Reading a minibinder's interface with a hemerythrin-like protein

The starting design is a helical minibinder of 76 residues, modelled against a hemerythrin-like domain-containing protein from Pseudomonadota. Nothing here has been assayed: all structures and effects on binding are a model's predictions.

Target sequence: MARRSILTTLKAEHDALRELFARIDETTDRAEKTRAELLMKIEQNLIPHAKWEESVFYPAFRERADRDGRKTYAEAMLEHAAVEKTVLPAVKAAATASEEFAGRAKVFGELIDHHAREEETTMFRMARELFSAEELADFDEAYAAWKESPAAAMALGMEGAKSGLRAVAAKVGGP

Starting design: MEEIFEEIIKAALERLIKYYKKGKRKAVEYLIAVYKNAGIFSDEQLEKFAKALETGEDAFAVLKQIVAEVLAEEEQ

Co-folded model of the target and the binder:
């Protein structure tokens, strides 16, 4: 029987993230609890997803890729870094009941959507040529195990702490 | 709490044993790769564990050793 591909799973998670960002965009500036809950759900979706790609999928893709694929890999990795080091910390640093949060969350969502579209069109097309259906299913099975793993929850907590420290340092500039 | 942290690292390693016993060798390989990047375990600890799985050594004994090492490192 046909097993589920990692590409299907990643696409579905991109769609879930798009929906969460759309919901943040619909909030008023007074929607403090809703914005906090939506951002938490975004992080819960995004951080294990990104960690898996960086650790497993992207390196495997790069290893088999030609020059164009290696360029695609480099673009994806830099887009991850921009979100992790700058954009997500900036969103988390803004008060959820503010226009600042709304503007930063909008940029965050636009960057995620841009990254996801490039991945879904260019990288996934290449991946279907580089990996067998069995290999893509093996990735998916391991990803499901990772997402359900307590280790993924720990990585989420650790990344959150790092983001908070960077945001504080950026705001105060070394008091 | 420390009990929650201890249970998390135990469960992460037990998951490797579970998939290995099911013959899911690729899943184990990929989980080890992401565990290395997650910052919970050292590369040496994970390589030791993977070797125990492959050679048929008592993986639970190695699991207990790694758990103790991680908890000791977390202290200070």
């Amino acid at each position: 029987m046909a097993r589920r591909s990692i590409l299907t799973t990643l696409k579905a998670e991109h769609d879930a993230l798009r929906e969460l960002f759309a919901r943040i965009d619909e909030t008023t500036d007074r929607a403090e609890k809703t914005r906090a809950e939506l951002l938490m759900k975004i992080e819960q979706n995004l951080i294990p997803h990104a960690k898996w790609e960086e650790s497993v999928f992207y390196p495997a893709f790069r290893e088999r890729a030609d020059r164009d694929g290696r360029k695609t890999y480099a673009e994806a990795m830099l887009e991850h870094a921009a979100v992790e080091k700058t954009v997500l910390p900036a969103v988390k640093a803004a008060a959820t009941a503010s226009e600042e949060f709304a503007g930063r969350a909008k940029v965050f969502g636009e960057l995620i959507d841009h990254h996801a579209r490039e991945e879904e069109t260019t990288m996934f097309r290449m991946a279907r040529e580089l990996f067998s259906a069995e290999e893509l299913a093996d990735f998916d099975e391991a990803y499901a195990a990772w997402k359900e793993s307590p280790a993924a929850a720990m990585a989420l907590g650790m990344e959150g702490a790092k983001s908070g420290l960077r945001a504080v340092a950026a705001k105060v500039g070394g008091p | 709490m420390e009990e929650i942290f201890e249970e998390i690292i135990k469960a992460a390693l037990e998951r490797l044993i579970k998939y290995y016993k099911k013959g899911k060798r690729k899943a184990v390989e990929y989980l080890i790769a992401v565990y290395k990047n997650a910052g919970i375990f050292s590369d040496e600890q994970l390589e030791k564990f993977a070797k125990a799985l492959e050679t048929g050594e008592d993986a639970f004994a190695v699991l207990k050793q790694i758990v103790a090492e991680v908890l000791a490192e977390e202290e200070q």

The binder presents its first two helices to a mostly helical site. On helix 1, F5, I8, A11, R15 and Y19 follow the target from M154 back to A145. In the next loop, K24 forms a salt bridge with the target's E141. Helix 2 sets Y30, L31, V34 and Y35 around the target's W52 and W146, while N37 hydrogen-bonds to its K51 and S55. Just beyond, the binder's I40 meets the target's A151 and M154.

Q: If we swap in A27V/Y30S, does the binder hold the target any differently?

A: Yes, it is predicted to hold on better. On helix 2, V27 keeps alanine's contact with the target's A142 and also reaches E141. Y30 lay across the target's W52, V56, D138, F139 and A142, whereas the small S30 hydrogen-bonds to W52 and touches V56. The binder's K26 also gains a salt bridge to the target's D138. Shedding the ring may let the helix settle, though neither substitution can take sole credit. Both carry forward.

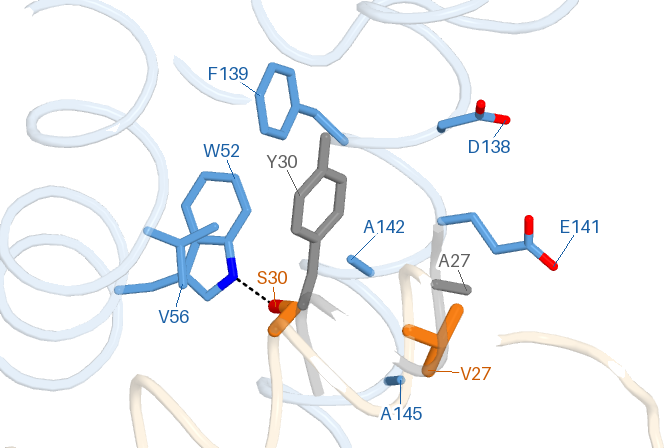
A27V/Y30S near the target's W52, V56, E141 and A142, with old side chains gray, new ones orange and target residues blue. In every panel, a dashed line is a polar contact in that particular model; the text follows the consensus of the predictions, so the two can differ.

Q: Does K18R reduce binding to the target?

A: No, predicted binding holds about level. Neither lysine nor arginine makes lasting contact with the target from this helix 1 position, and the charge is unchanged. K18 stays.

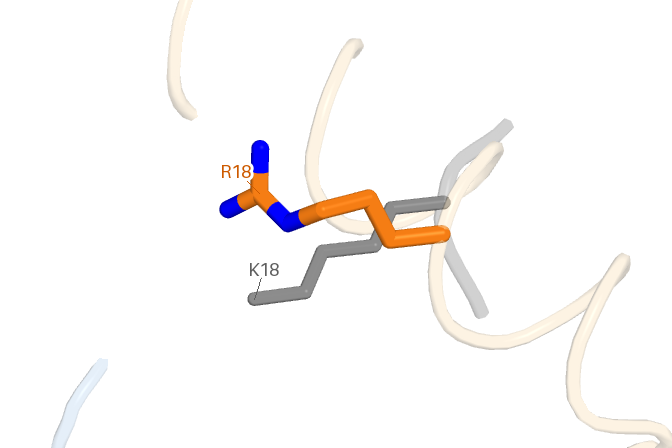
K18R, with no target residue near enough to draw.

Q: Does K24I/L31P hurt or help binding?

A: It hurts badly in the prediction, and the binder can no longer be placed reliably. Isoleucine cannot make K24's salt bridge to the target's E141. L31 rested against the target's A145 and W146, and proline, lacking a backbone NH, tends to disrupt a helix. Either could be responsible.

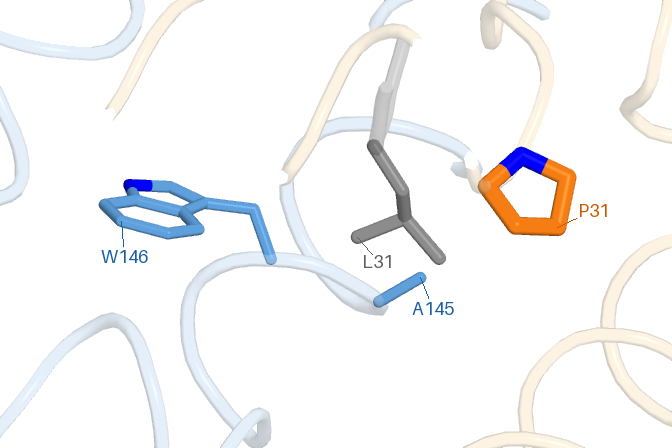
L31P, laid onto the earlier pose, beside the target's A145 and W146.

Q: Would you keep A12I/Y19I or drop it?

A: Drop it; predicted binding suffers. On helix 1, A12 only grazed the target's A151, and I12 presses against both P150 and A151. But I19 gives up tyrosine's contact with the target's A145, and the binder's R15 and K26 lose their packing against S149 and D138. These losses may outweigh the gain.

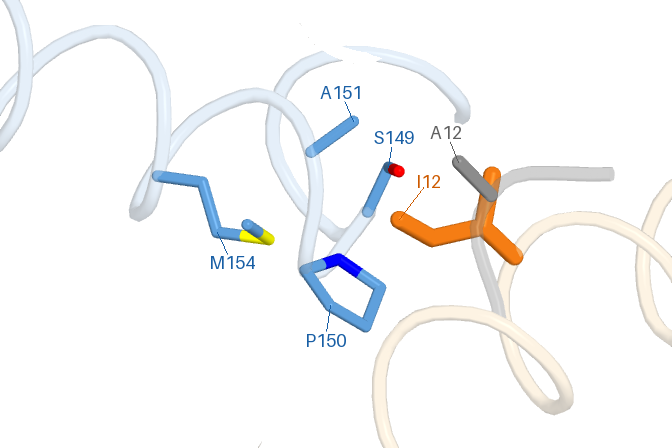
A12I beside the target's P150 and A151.

Q: If L31Y/V34K were the only difference from the best design so far, would binding remain the same?

A: No, it is predicted to fall sharply, with no dependable placement of the binder. L31 and V34 both touched the target's W146. A larger ring at one position and a charge at the other probably suit this greasy patch poorly.

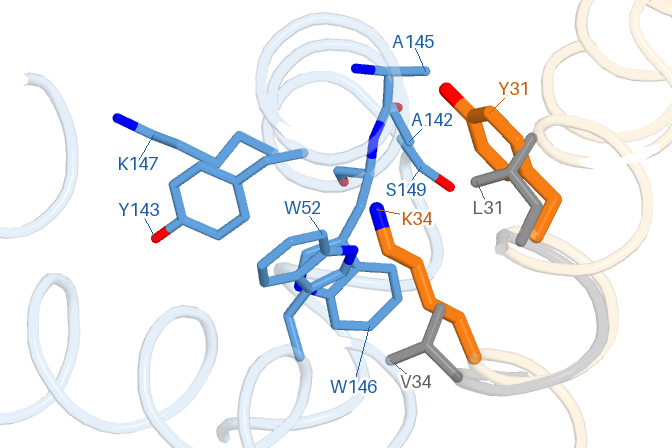
L31Y/V34K, laid onto the earlier pose, near the target's W52, A145 and W146.

Q: With F5V/K24H swapped in, does the binder's hold change?

A: Yes, the modelled hold weakens. F5 lay against the target's M154, which the shorter valine only brushes. H24 hydrogen-bonds to the target's E141 but, being mostly uncharged, does not reproduce lysine's salt bridge. Both contacts look poorer, and the pair is discarded.

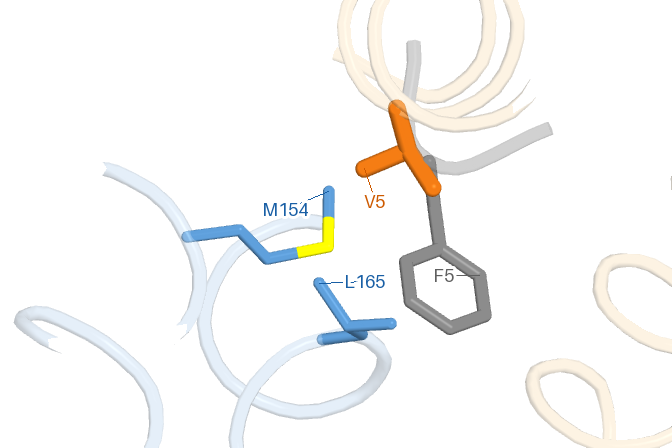
F5V beside the target's M154 and L165.

Q: Does K24R/V27A reduce binding?

A: Yes, predicted binding drops steeply, and the binder's position becomes uncertain. K24 and V27 both met the target's E141, and V27 also met A142. Arginine keeps the charge but changes its geometry, while alanine offers less surface. Since the starting design had A27, the cause may be arginine, or alanine in combination with S30.

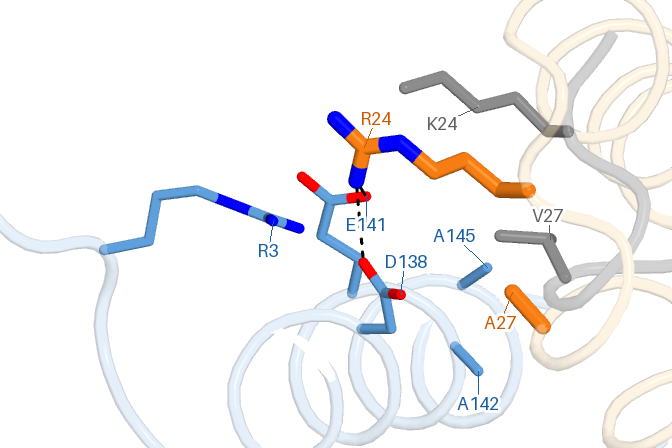
K24R/V27A near the target's D138, E141 and A142.

Q: Say whether I8M hurts or helps binding.

A: It helps greatly in the prediction. On helix 1, I8 touched the target's P150, M154 and V168, and M8 keeps P150 and M154. Elsewhere, the binder's N37 gains a backbone hydrogen bond to the target's K51, while V27 loses contact with A142. These contacts hardly explain so large a gain, but flexible, unbranched methionine may fit this nonpolar surface more comfortably. M8 carries forward.

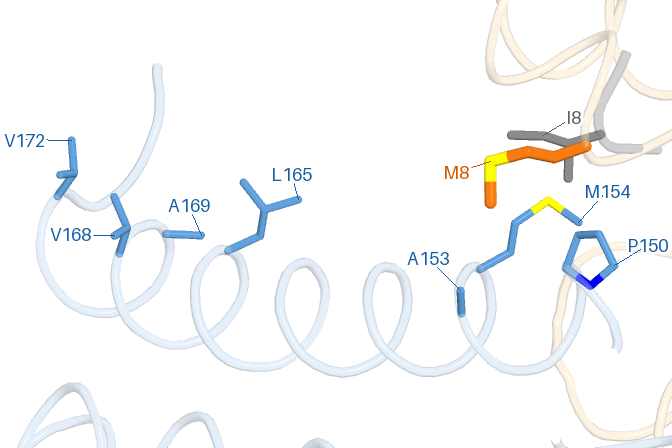
I8M among the target's P150, M154 and V168.

Q: Is L16P/E47D one to keep or to drop?

A: Keep it; predicted binding improves. Neither position 16 on helix 1 nor position 47 on helix 3 holds a contact with the target, before or after. The binder's A12 and Y35 gain packing against the target's A151 and S149, while R15 loses it against E148. Any effect seems indirect, and the contacts leave it unexplained, especially as proline usually strains a helix. Both substitutions join the best design so far.

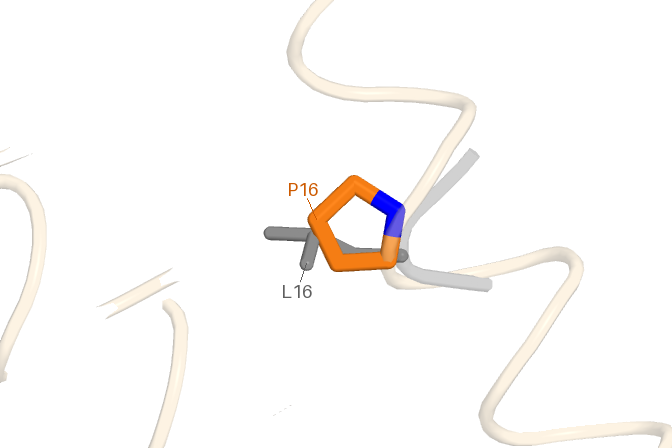
L16P, with no target residue close enough to show.

Q: If I9V/A38M were the only difference, would binding remain the same?

A: Yes, it is expected to stay about the same. On helix 1, V9 meets the target's M154 more fully than I9 did. On helix 2, M38 rests against the target's W146 and A151, which alanine only skimmed. Yet the binder's M8, L31 and V34 lose contact with P150, A145 and W52, respectively. Gains and losses may cancel, and the pair is not adopted.

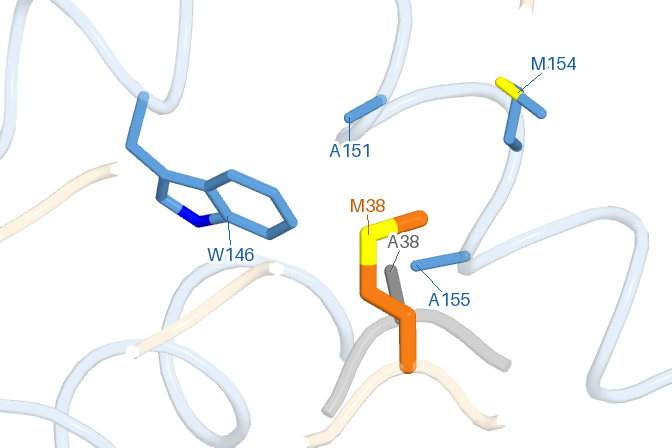
A38M beside the target's W146, A151, M154 and A155.

Q: If we swap in A38S/G39A, does the binder hold on any differently?

A: Yes, it is predicted to hold less well. A38 lightly touched the target's W146, A151, A155 and M158, and S38 grazes only M158. In the following loop, A39 stays at the fringe of the target's M158, as glycine did, and brushes K162. A hydroxyl may be unwelcome in these nonpolar surroundings, or the loop may need glycine's freedom to turn.

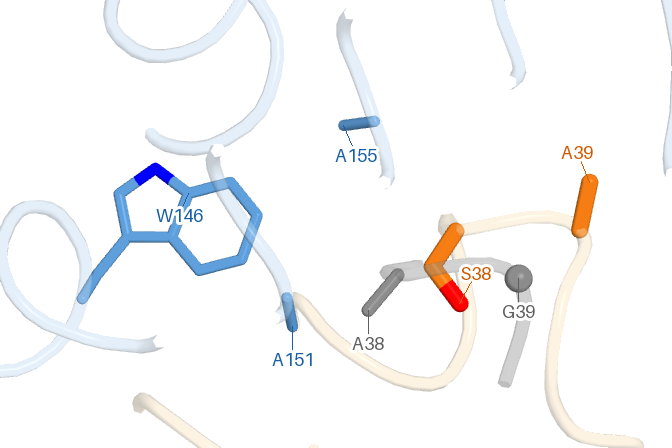
A38S/G39A near the target's W146, A151 and A155.

Q: Does Y35I/N37M reduce binding?

A: Yes, predicted binding falls a long way, and no trustworthy arrangement emerges. Y35 lay against the target's W146 and A151 and hydrogen-bonded to S149. N37 hydrogen-bonded to the target's K51, E54 and S55. Neither new side chain can take over that polar work, which probably helps to orient helix 2.

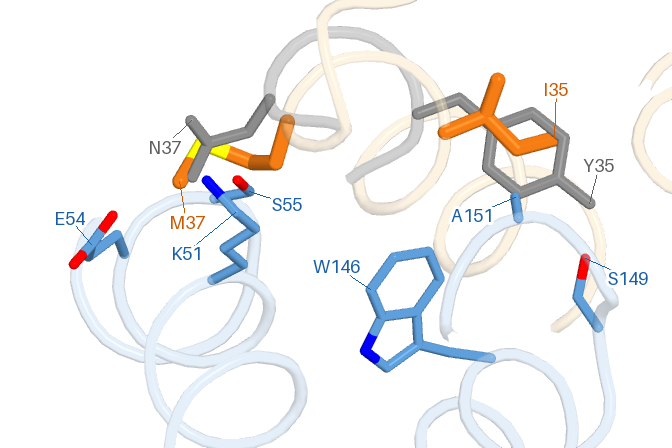
Y35I/N37M, laid onto the earlier pose, near the target's K51, E54, S55, W146 and S149.

Q: Does M8F/K26R hurt or help?

A: It hurts predicted binding. F8 touches the target's P150 and M154 as methionine did, and R26 preserves lysine's salt bridge to the target's D138. The contacts do not account for the decline, though a rigid ring may adapt less well than methionine. M8 and K26 stay.

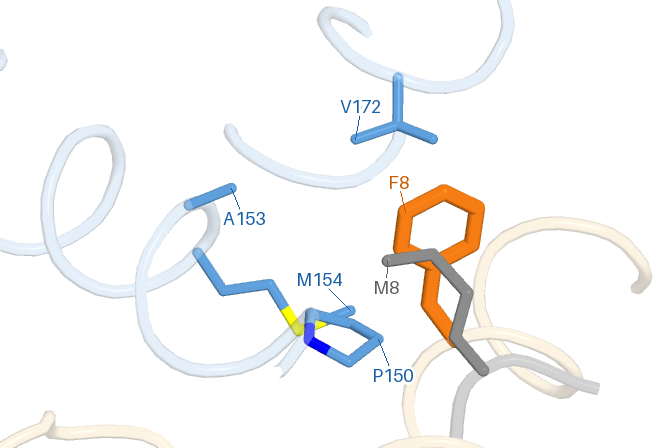
M8F beside the target's P150, A153 and M154.

Q: Would you keep S30I/A38L or drop it?

A: Drop it; predicted binding suffers severely, and the model cannot settle where the binder sits. Isoleucine cannot make S30's hydrogen bond to the target's W52. Leucine adds branched bulk where A38 sat near the target's W146 and A151. Methionine was tolerated there, so any problem at 38 may concern shape more than size.

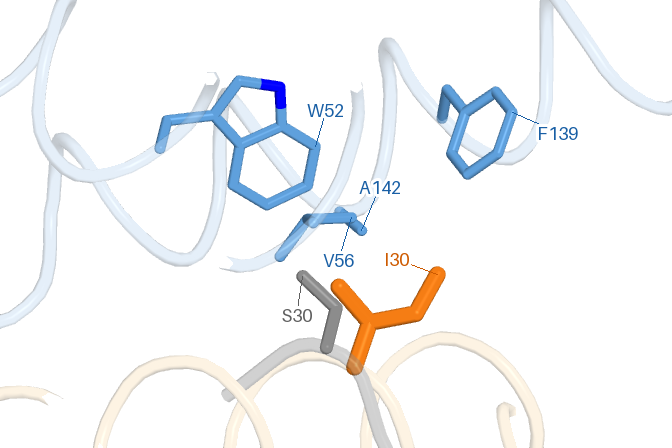
S30I near the target's W52, V56, F139 and A142.

Q: Were A12L/A38F the only difference from the best design so far, would binding be unchanged?

A: No, a large decrease is predicted. L12 meets the target's M154 in place of A151, and F38 presses against the target's W146 and M158, which alanine just brushed. Meanwhile the binder's F5, M8 and L31 lose contact with M154, P150 and A145. The added bulk may prop the two surfaces apart.

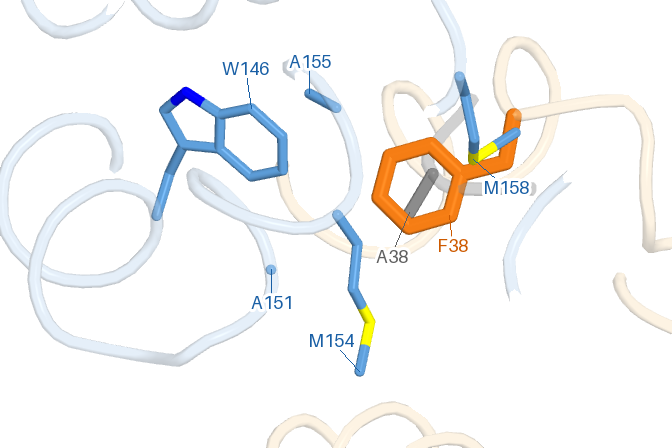
A38F among the target's W146, A151, M154 and M158.

Q: Does swapping in Y19W/G39D change the binder's hold?

A: Yes, the computed hold is much weaker. W19 keeps tyrosine's contact with the target's A145, adds A142 and hydrogen-bonds to E141, while D39 loses glycine's slight touch on the target's M158. The binder shifts, taking F5 and M8 off the target's M154. The local gain seems to be outweighed by losses along helix 1, though either substitution could drive the shift.

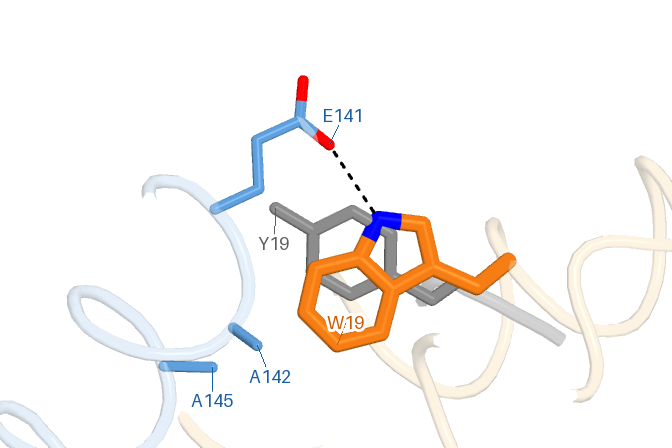
Y19W beside the target's E141, A142 and A145, with the old binder laid onto the new pose.

Q: Does V34F reduce binding?

A: Yes, and heavily in the prediction, leaving the binder's placement in doubt. V34 nestled among the target's K51, W52, S55 and W146. This substitution stands alone, so the loss belongs to position 34, where the ring is probably too large for the space.

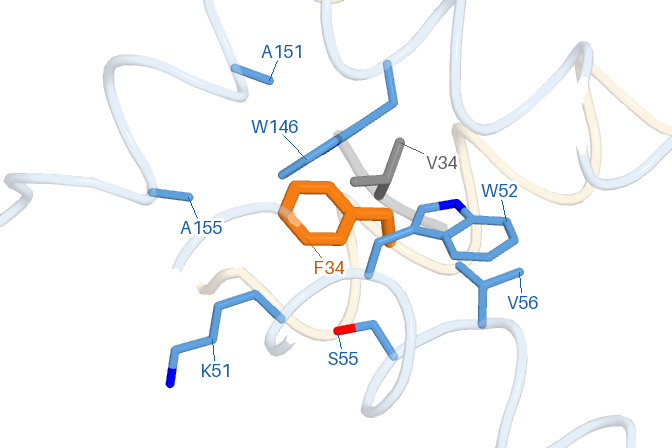
V34F among the target's K51, W52, S55 and W146.

Q: Say whether V34L/Y35Q hurts or helps.

A: It hurts predicted binding greatly. L34 keeps the target's W146 and reaches A152, but loses K51, W52 and S55. Q35 merely grazes the target's A151, without tyrosine's ring contacts or its hydrogen bond to S149. The binder shifts, and helix 1 leaves the target's M154 for L165, R166 and A169. The original pair probably helps hold the binder in register.

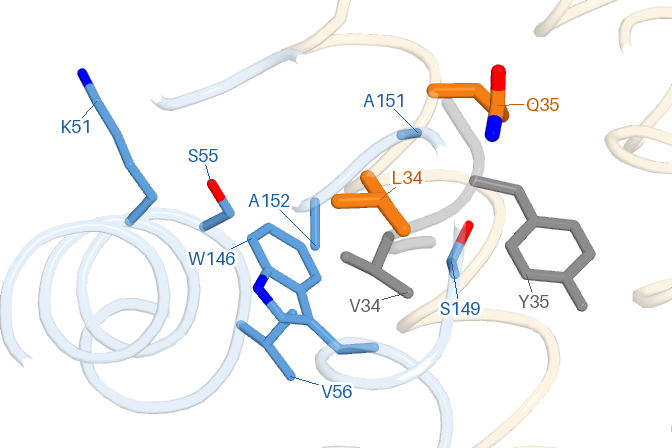
V34L/Y35Q near the target's S55, W146, S149, A151 and A152.

The best design overall carries I8M/L16P/A27V/Y30S/E47D. It is predicted to bind far better than the starting design, with a confidently modelled interface.

Final design: MEEIFEEMIKAALERPIKYYKKGKRKVVESLIAVYKNAGIFSDEQLDKFAKALETGEDAFAVLKQIVAEVLAEEEQ

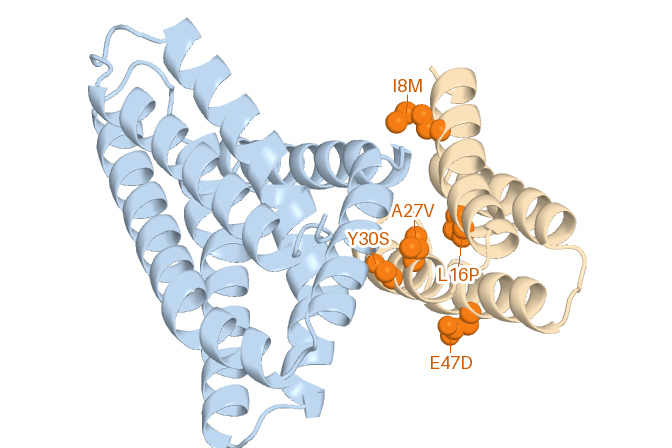
The final complex, with the target pale blue, the binder pale orange and side chains that differ from the start as orange spheres.

What does this target want from a binder? The predictions favor a snug nonpolar center, with the binder's L31, compact V34 and aromatic Y35 against the target's W146. On helix 1 they favor F5 and flexible M8 over the target's M154, a small A12 near A151, and Y19 at A145. Around that center they favor polar partners: the binder's S30 for the target's W52, Y35's hydroxyl for S149, and N37 for K51, E54 and S55. At the acidic edge, lysines at binder positions 24 and 26 pair with the target's E141 and D138, with V27 packed alongside.

The predictions argue most directly against a large ring at binder position 34. Less certainly, because the substitutions came in pairs, they discourage proline at 31, branched or aromatic bulk at 12 and 38, replacing K24 or G39, and removing the hydrogen-bonding side chains. They favor preserving the fit of both helices over adding contact at any one spot.